The target is the ATP synthase F1 complex delta/epsilon subunit N-terminal domain-containing protein from unclassified Candidatus Saccharibacteria.

Target sequence: MSPDQTMQVKVFAPFKVYYEGPAKSLSGVNDTGPFDILAGHKNFMSLLKPGELAVTTPDHREIKLPIKRGVMHVKADKITVFLDV

Starting nanobody, numbered sequentially along the chain: EVQLVESGGRLVRTGGSLRLSCAASGFTVSTYDMGWFRQAPGKEREVVAAIIRLFNFAWHADFVKGRFTISRDNAKNTVYLQMNSLKPEDTAVYYCAAEDQERSPVSNDKIYWGQGTQVTVSS

Folding the sequences together gives this model.
């Protein structure tokens, strides 16, 4: 699997979508500290801590969202992030 | 066809309690994201609470946390909002909302709305 592969990311709050589309990476903060997720990552679910959630698009733009809390689900190169806003 | 019918809104005194009901038809409430919104005169409609199907948990906005509780009764196909410690600023029309998780266009997810039920909290 190429390191240039993308993921499909959806970042949403109750009844609102902040981003849905391809991404090279997603970064944030959880119980273990700062993290980065790229394609090929194992499946897991994580609680997100206050900080900045950043989505890097395939054309290298960054979408940054200040967050308080959230839940992230990573499965089969799909990342779904629910934000507690 | 999807229908949501709210009930239970009425006049209550500050500090009082009220339970709103949202009876659903045309779909099963456990298969959709379900939520409550409110809209006060001259203000934007705002989300109050939701049950998020993907993560199987209830979410509550900070301004109602500890006072309001969303719940679901699958046997009755009904969603509730228990409202405690009511304040005059909770005065609004409360709306039930439903959204099919399988549809996720970037900016225009279809949200089904009820007709609304008026909650008025007097001083």

Every structure and outcome here is a computational prediction, not a laboratory measurement.

Q: In the binder's CDR2, W59 rests against target P14 and F82 and hydrogen-bonds to D84, while A98 in CDR3 grazes target F15. What do W59I and A98V do together?

A: They are predicted to be very harmful, so the starting design remains the incumbent. The variant cannot be placed reliably on the target, leaving no new contacts to read. Losing the large indole ring is a plausible cause, but A98V may share the blame.

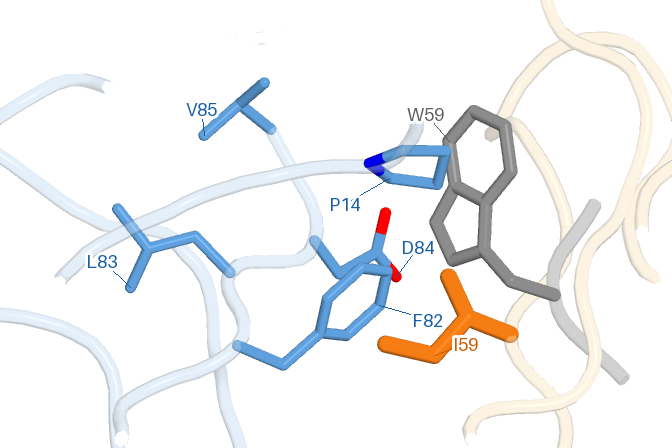
W59I near target P14, F82 and D84, with the old side chain gray, the new one orange and target residues blue. The close-ups each come from a single predicted structure, whose polar contacts are dashed; some don't hold up in repeat predictions, and the text doesn't count them.

Q: In CDR3, S104 hydrogen-bonds to target E20, and I111 leans on target F15. How does the pair S104T and I111V fare?

A: The predicted effect is neutral, and the incumbent stays. T104 only brushes E20, V111 still meets F15, and binder Q101 gains a hydrogen bond to target K10. The E20 bond may be worth little, or the new one may compensate.

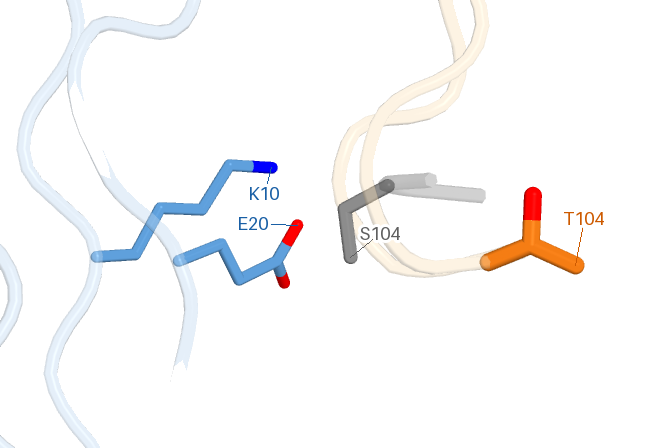
S104T with target K10 and E20.

Q: D33 in CDR1 lightly touches target F12 and F15, and F57 in CDR2 sits against target F82. What follows from D33N with F57I?

A: The modelled interaction holds steady, and neither change is kept. N33 makes the same faint contacts, while I57 reaches target V71 as well as F82. A branched hydrophobic side chain seems able to stand in for the ring here.

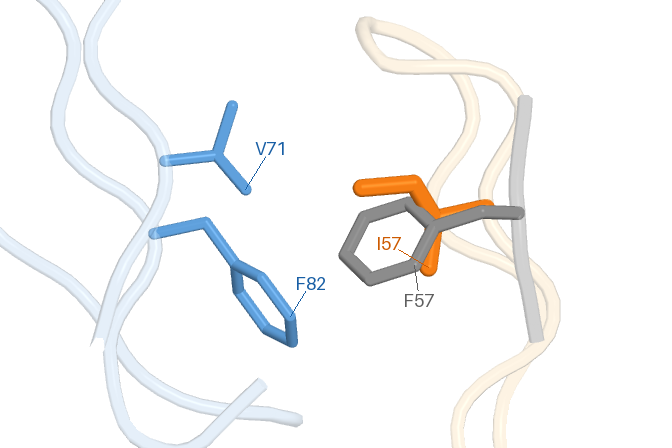
F57I with target V71 and F82.

Q: What happens when S104G alone removes the CDR3 hydroxyl, at the position that bonds to target E20?

A: It is predicted to be harmless, though it does not displace the incumbent. G104 has no lasting contact, but binder F55 picks up target M72, and binder Q101 again bonds to target K10. The serine side chain appears dispensable.

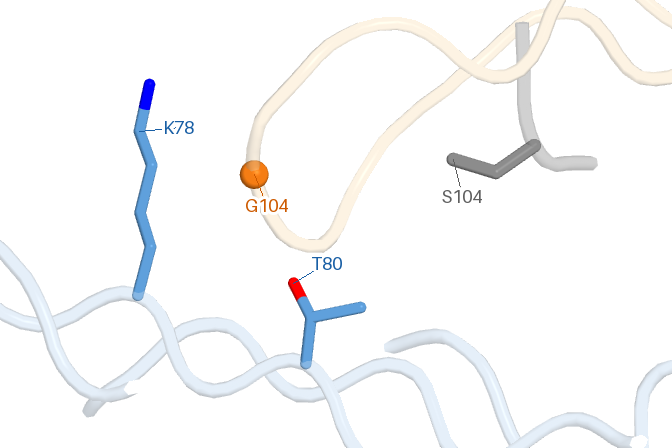
S104G, with the old binder laid onto the new pose and target K78 and T80 drawn.

Q: Further along CDR3, P105 skims target V17 and E20, and D109 has no consistent partner. What about P105T with D109L?

A: This step is predicted to strengthen binding and becomes the incumbent. T105 remains marginal, whereas L109 settles against target K16 and V17. Elsewhere, binder Q101 meets target F12, binder V106 meets V17, and framework D62 forms a salt bridge with target K68. Leucine probably suits valine and the hydrocarbon stem of lysine better than aspartate does, although removing proline may also let the loop adjust.

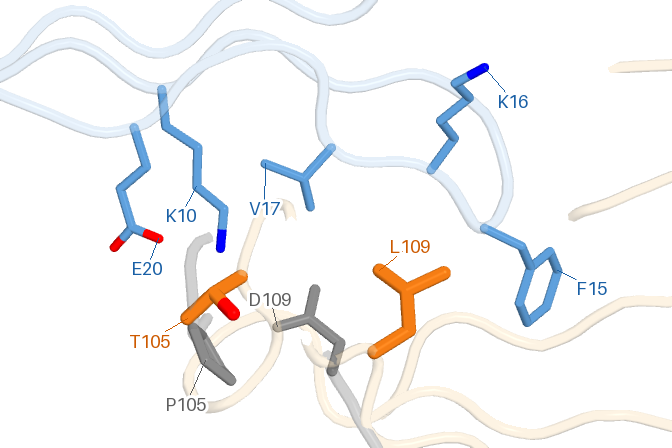
D109L and P105T with target K10, F15, K16, V17 and E20.

Q: L54 in CDR2 lies against target T80. What does L54Y do?

A: The modelled interaction gets much stronger, and the change is carried forward. Y54 keeps T80 and adds both packing and a hydrogen bond with target H73. Its ring and hydroxyl likely supply reach and a polar partner that leucine cannot. The gain comes even though framework K65 loses its salt bridge to target D84.

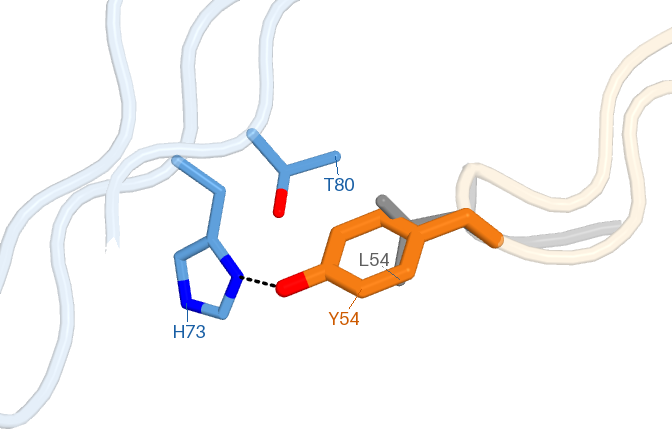
L54Y with target H73 and T80.

Q: M34 in CDR1 only just reaches target F15, and R53 in CDR2 makes no stable contact. What is the effect of M34D with R53A?

A: The predicted effect is positive, so both join the incumbent. D34 still only grazes F15, and A53 has no steady partner either. The contacts do not explain this gain, and neither change can be credited alone.

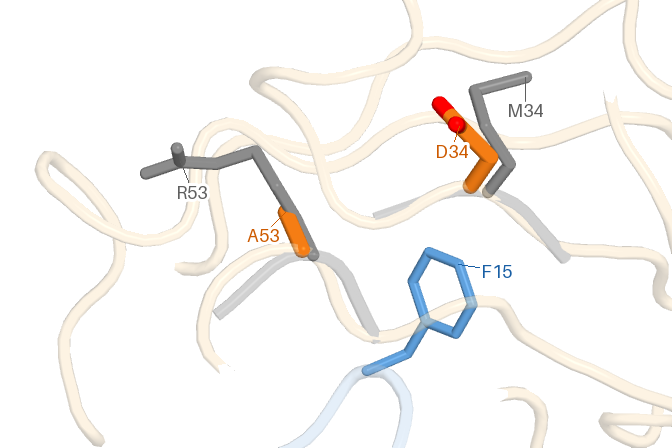
M34D and R53A with target F15.

Q: Q101 in CDR3 now lies against target K10 and F12, with hydrogen bonds to K10 that include a backbone bond. Binder W59 still engages target P14, F82 and D84. How do W59M and Q101M fare?

A: The pair underperforms badly in silico and is dropped. M59 retains only P14. M101 keeps its packing and backbone bond but loses the other bond to K10, and framework V47 parts from target F15. Methionine is a poor hydrogen-bonding partner, which could matter at either site.

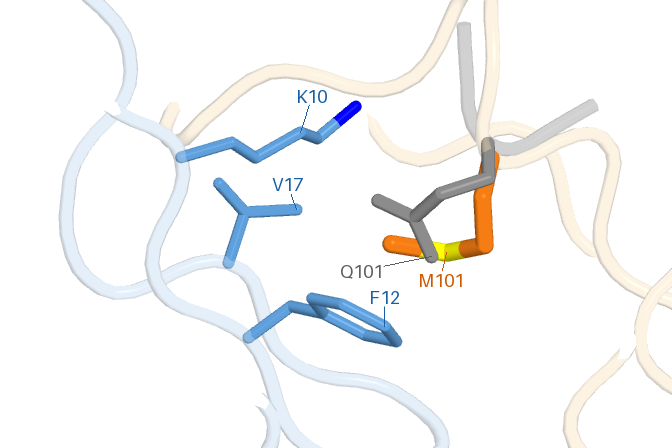
Q101M with target K10, F12 and V17.

Q: Suppose W59M comes instead with L109F, replacing the CDR3 leucine that contacts target K16 and V17. What then?

A: Binding is predicted to weaken greatly, and the incumbent stands. M59 reaches target P14 and F82 but makes no bond to D84, and F109 finds no steady contact. Binder V47 loses target F15, and binder Q101 no longer packs against target K10. The shared W59M is a suspect in both this step and the previous one, though phenylalanine may also fit poorly at 109.

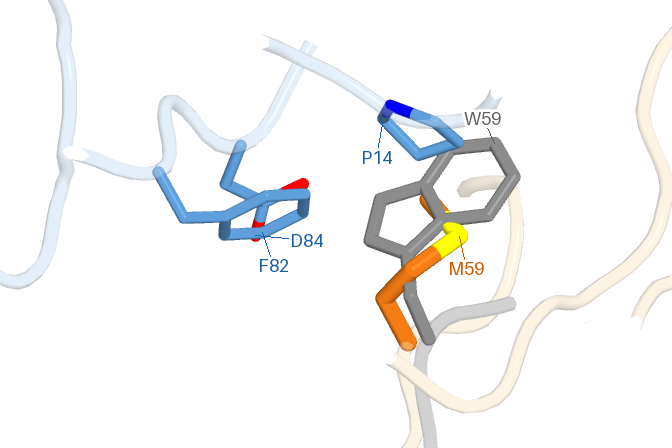
W59M with target P14, F82 and D84.

Q: V106 in CDR3 stretches along target V17, Y18 and Y19. What does trimming it with V106A do?

A: The change is predicted to be harmless, but it is not adopted. A106 keeps only V17, while binder W59 adds packing against target D84. The contacts with the two tyrosines seem to contribute little.

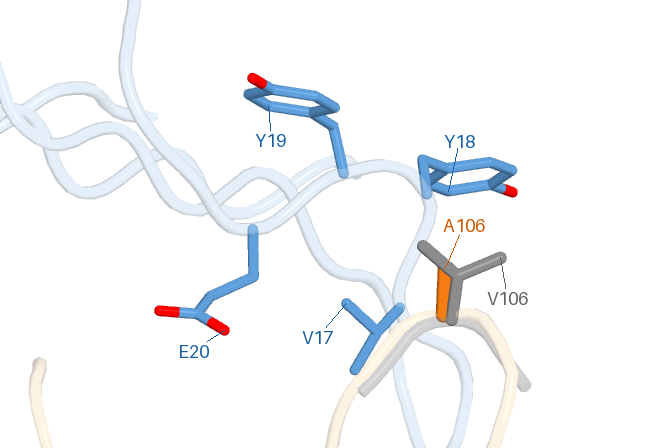
V106A with target V17, Y18, Y19 and E20.

Q: A97 in CDR3 sits against target F15. What if A97W is combined with W59Y, which puts a different ring beside target P14, F82 and D84?

A: The predicted effect is negative, so the incumbent is retained. Y59 touches all those neighbors but lacks the hydrogen bond to D84, and W97 contacts P14 and F15. Binder V47 gains target P14, binder F55 gains target V81, and binder D62 forms a salt bridge with target R69. Meanwhile, binder E99 and V106 lose target F15 and Y18, respectively. The added contacts apparently cannot offset the missing bond, or perhaps crowding by W97.

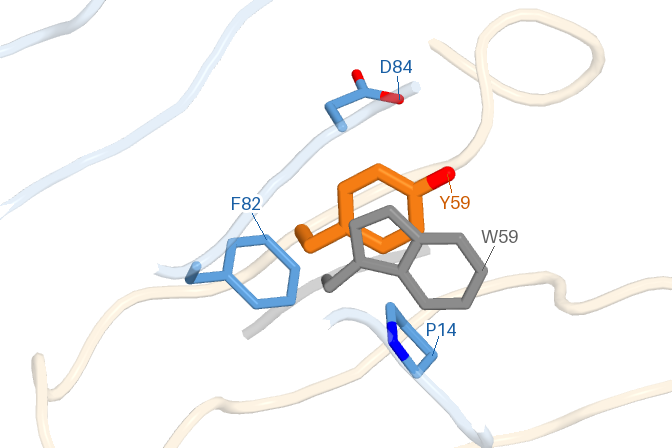
W59Y with target P14, F82 and D84.

Q: Binder Y54 rests on target H73 and T80 and hydrogen-bonds to H73. What does the reversal Y54L do in the present design?

A: The modelled interaction gets much weaker, and tyrosine stays. L54 contacts only T80, while binder F55 loses T80 and binder V106 loses target Y18. This change has now been isolated in both directions, supporting the inference that engaging H73 matters.

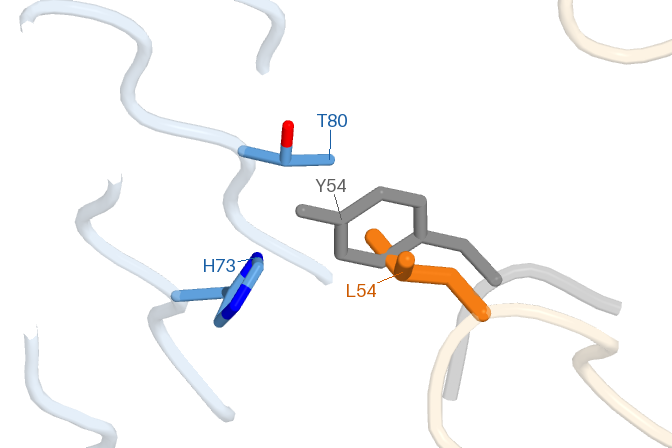
Y54L with target H73 and T80.

Q: Y54I replaces the same tyrosine, and Q101D puts a negative charge where the binder's glutamine meets target K10 and F12. How does the combination do?

A: It is predicted to be very harmful and is set aside. I54 reaches only target T80. D101 forms a salt bridge with K10 in place of glutamine's hydrogen bonds and packing. Binder S104 also loses a backbone bond to K10, and binder V47 and V106 lose target F15 and Y18, respectively. Losing target H73 could account for the drop, so the value of the salt bridge is unresolved.

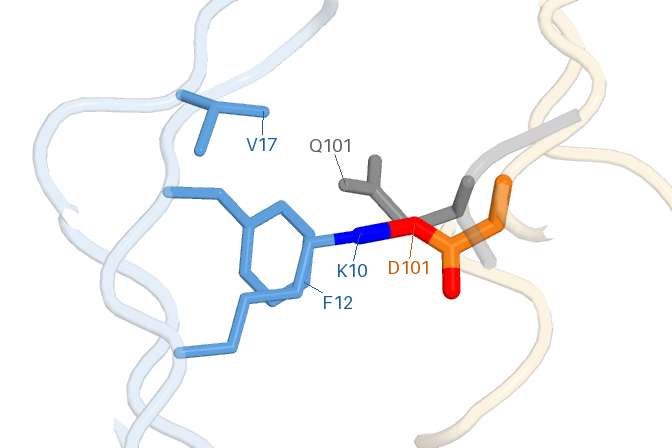
Q101D with target K10, F12 and V17.

Q: G35 in CDR1 makes glancing contact with target F15. What comes of G35F together with W59H, at the position facing target P14, F82 and D84?

A: This variant underperforms the incumbent by a wide margin in silico and is discarded. H59 keeps F82 and the D84 bond but loses P14. F35 contacts P14 and F15, and binder L109 and W113 also reach F15. Binder V47, V106 and L109 lose target F15, Y18 and K16, respectively. A hydrogen bond may be insufficient without tryptophan's broad ring, or F35 may disturb the fit around F15.

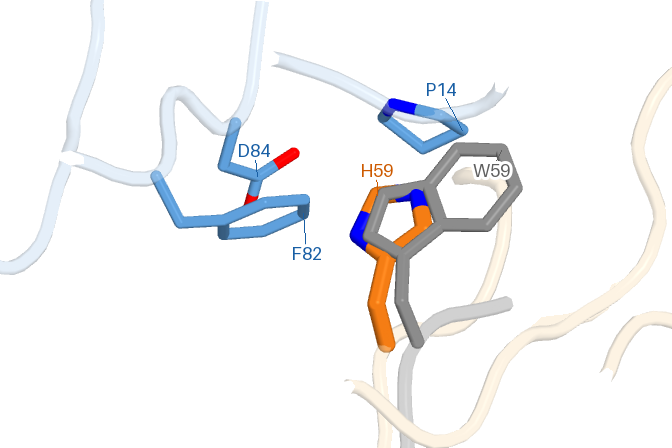
W59H with target P14, F82 and D84.

Q: I111 in CDR3 is among the residues surrounding target F15. What does I111V do on its own?

A: Predicted binding is essentially unchanged, and isoleucine stays. V111 still meets F15, although binder V47 loses that contact and binder V106 loses target Y18. A slightly smaller hydrophobic residue seems sufficient. Those two losses also accompany several harmful steps, so they are unlikely to explain those drops by themselves.

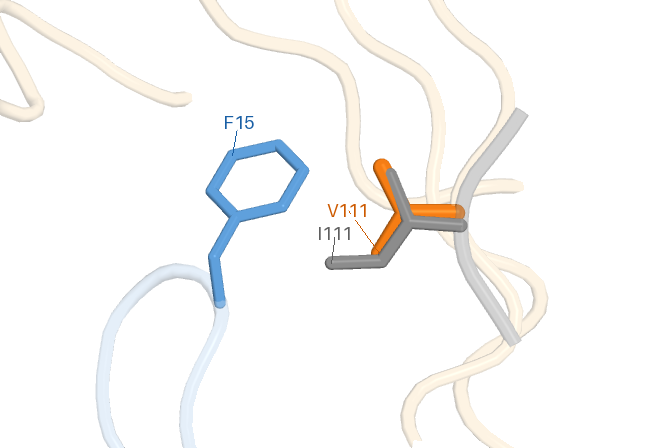
I111V with target F15.

Q: What if I111V, beside target F15, is paired with V106Q, placing a polar side chain where valine lies along target V17, Y18 and Y19?

A: The predicted effect is neutral, leaving the incumbent in place. Q106 contacts V17 and Y18 and hydrogen-bonds to the Y18 backbone. V111 keeps F15, while binder V47 loses it. With alanine and glutamine both tolerated, position 106 looks permissive.

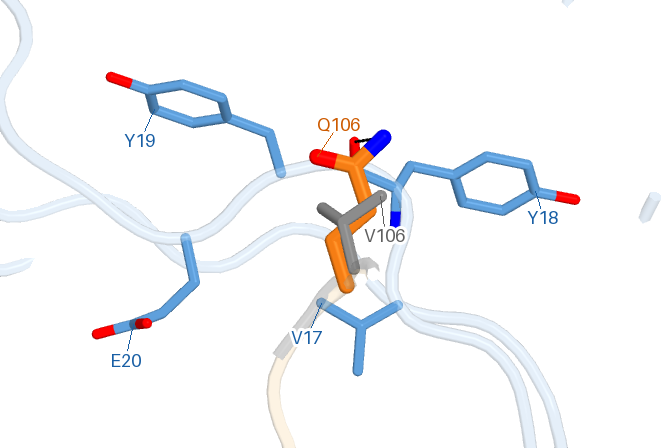
V106Q with target V17, Y18, Y19 and E20.

The best design overall carries M34D, R53A, L54Y, P105T and D109L. It far outperforms the start in silico, and its interface is predicted with confidence.

Final sequence: EVQLVESGGRLVRTGGSLRLSCAASGFTVSTYDDGWFRQAPGKEREVVAAIIAYFNFAWHADFVKGRFTISRDNAKNTVYLQMNSLKPEDTAVYYCAAEDQERSTVSNLKIYWGQGTQVTVSS

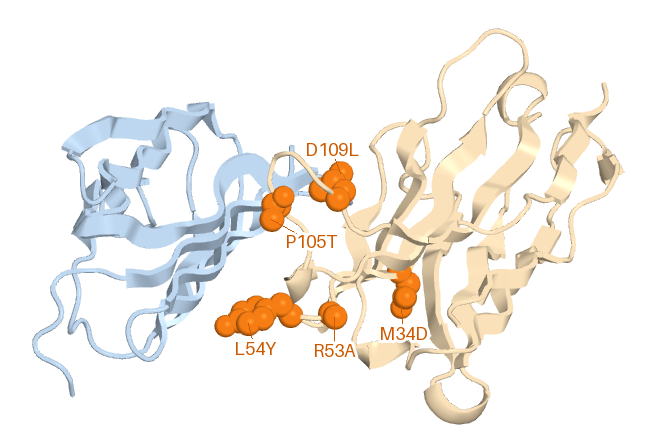
The final complex, with the target pale blue, the binder pale orange and the side chains that differ from the start as orange spheres.

The predictions favor a binder that covers the target's strand surface with aromatic CDR2 residues. The clearest preference is for tyrosine at binder 54, reaching target H73 and T80. Tryptophan appears preferred at binder 59, where it spans target P14 and F82 and bonds to D84, although every replacement comes with a second change. Binder F55, never varied, covers a broad patch including target F12, M45, V71 and F82, and binder 57 accepts either phenylalanine or isoleucine.

In CDR3, the favored design offers glutamine at 101 to target K10 and F12, and leucine at 109 to target K16 and V17, though neither is tested alone. Target F15 is surrounded by binder F37, V47, A97, E99 and an isoleucine or valine at 111. Binder positions 104 and 106 leave room for variation.

The predictions argue against aliphatic residues at binder 54 and smaller substitutes for W59. Less certainly, they discourage bulky rings at binder 35, 97 and 109, each seen only alongside the loss of that tryptophan.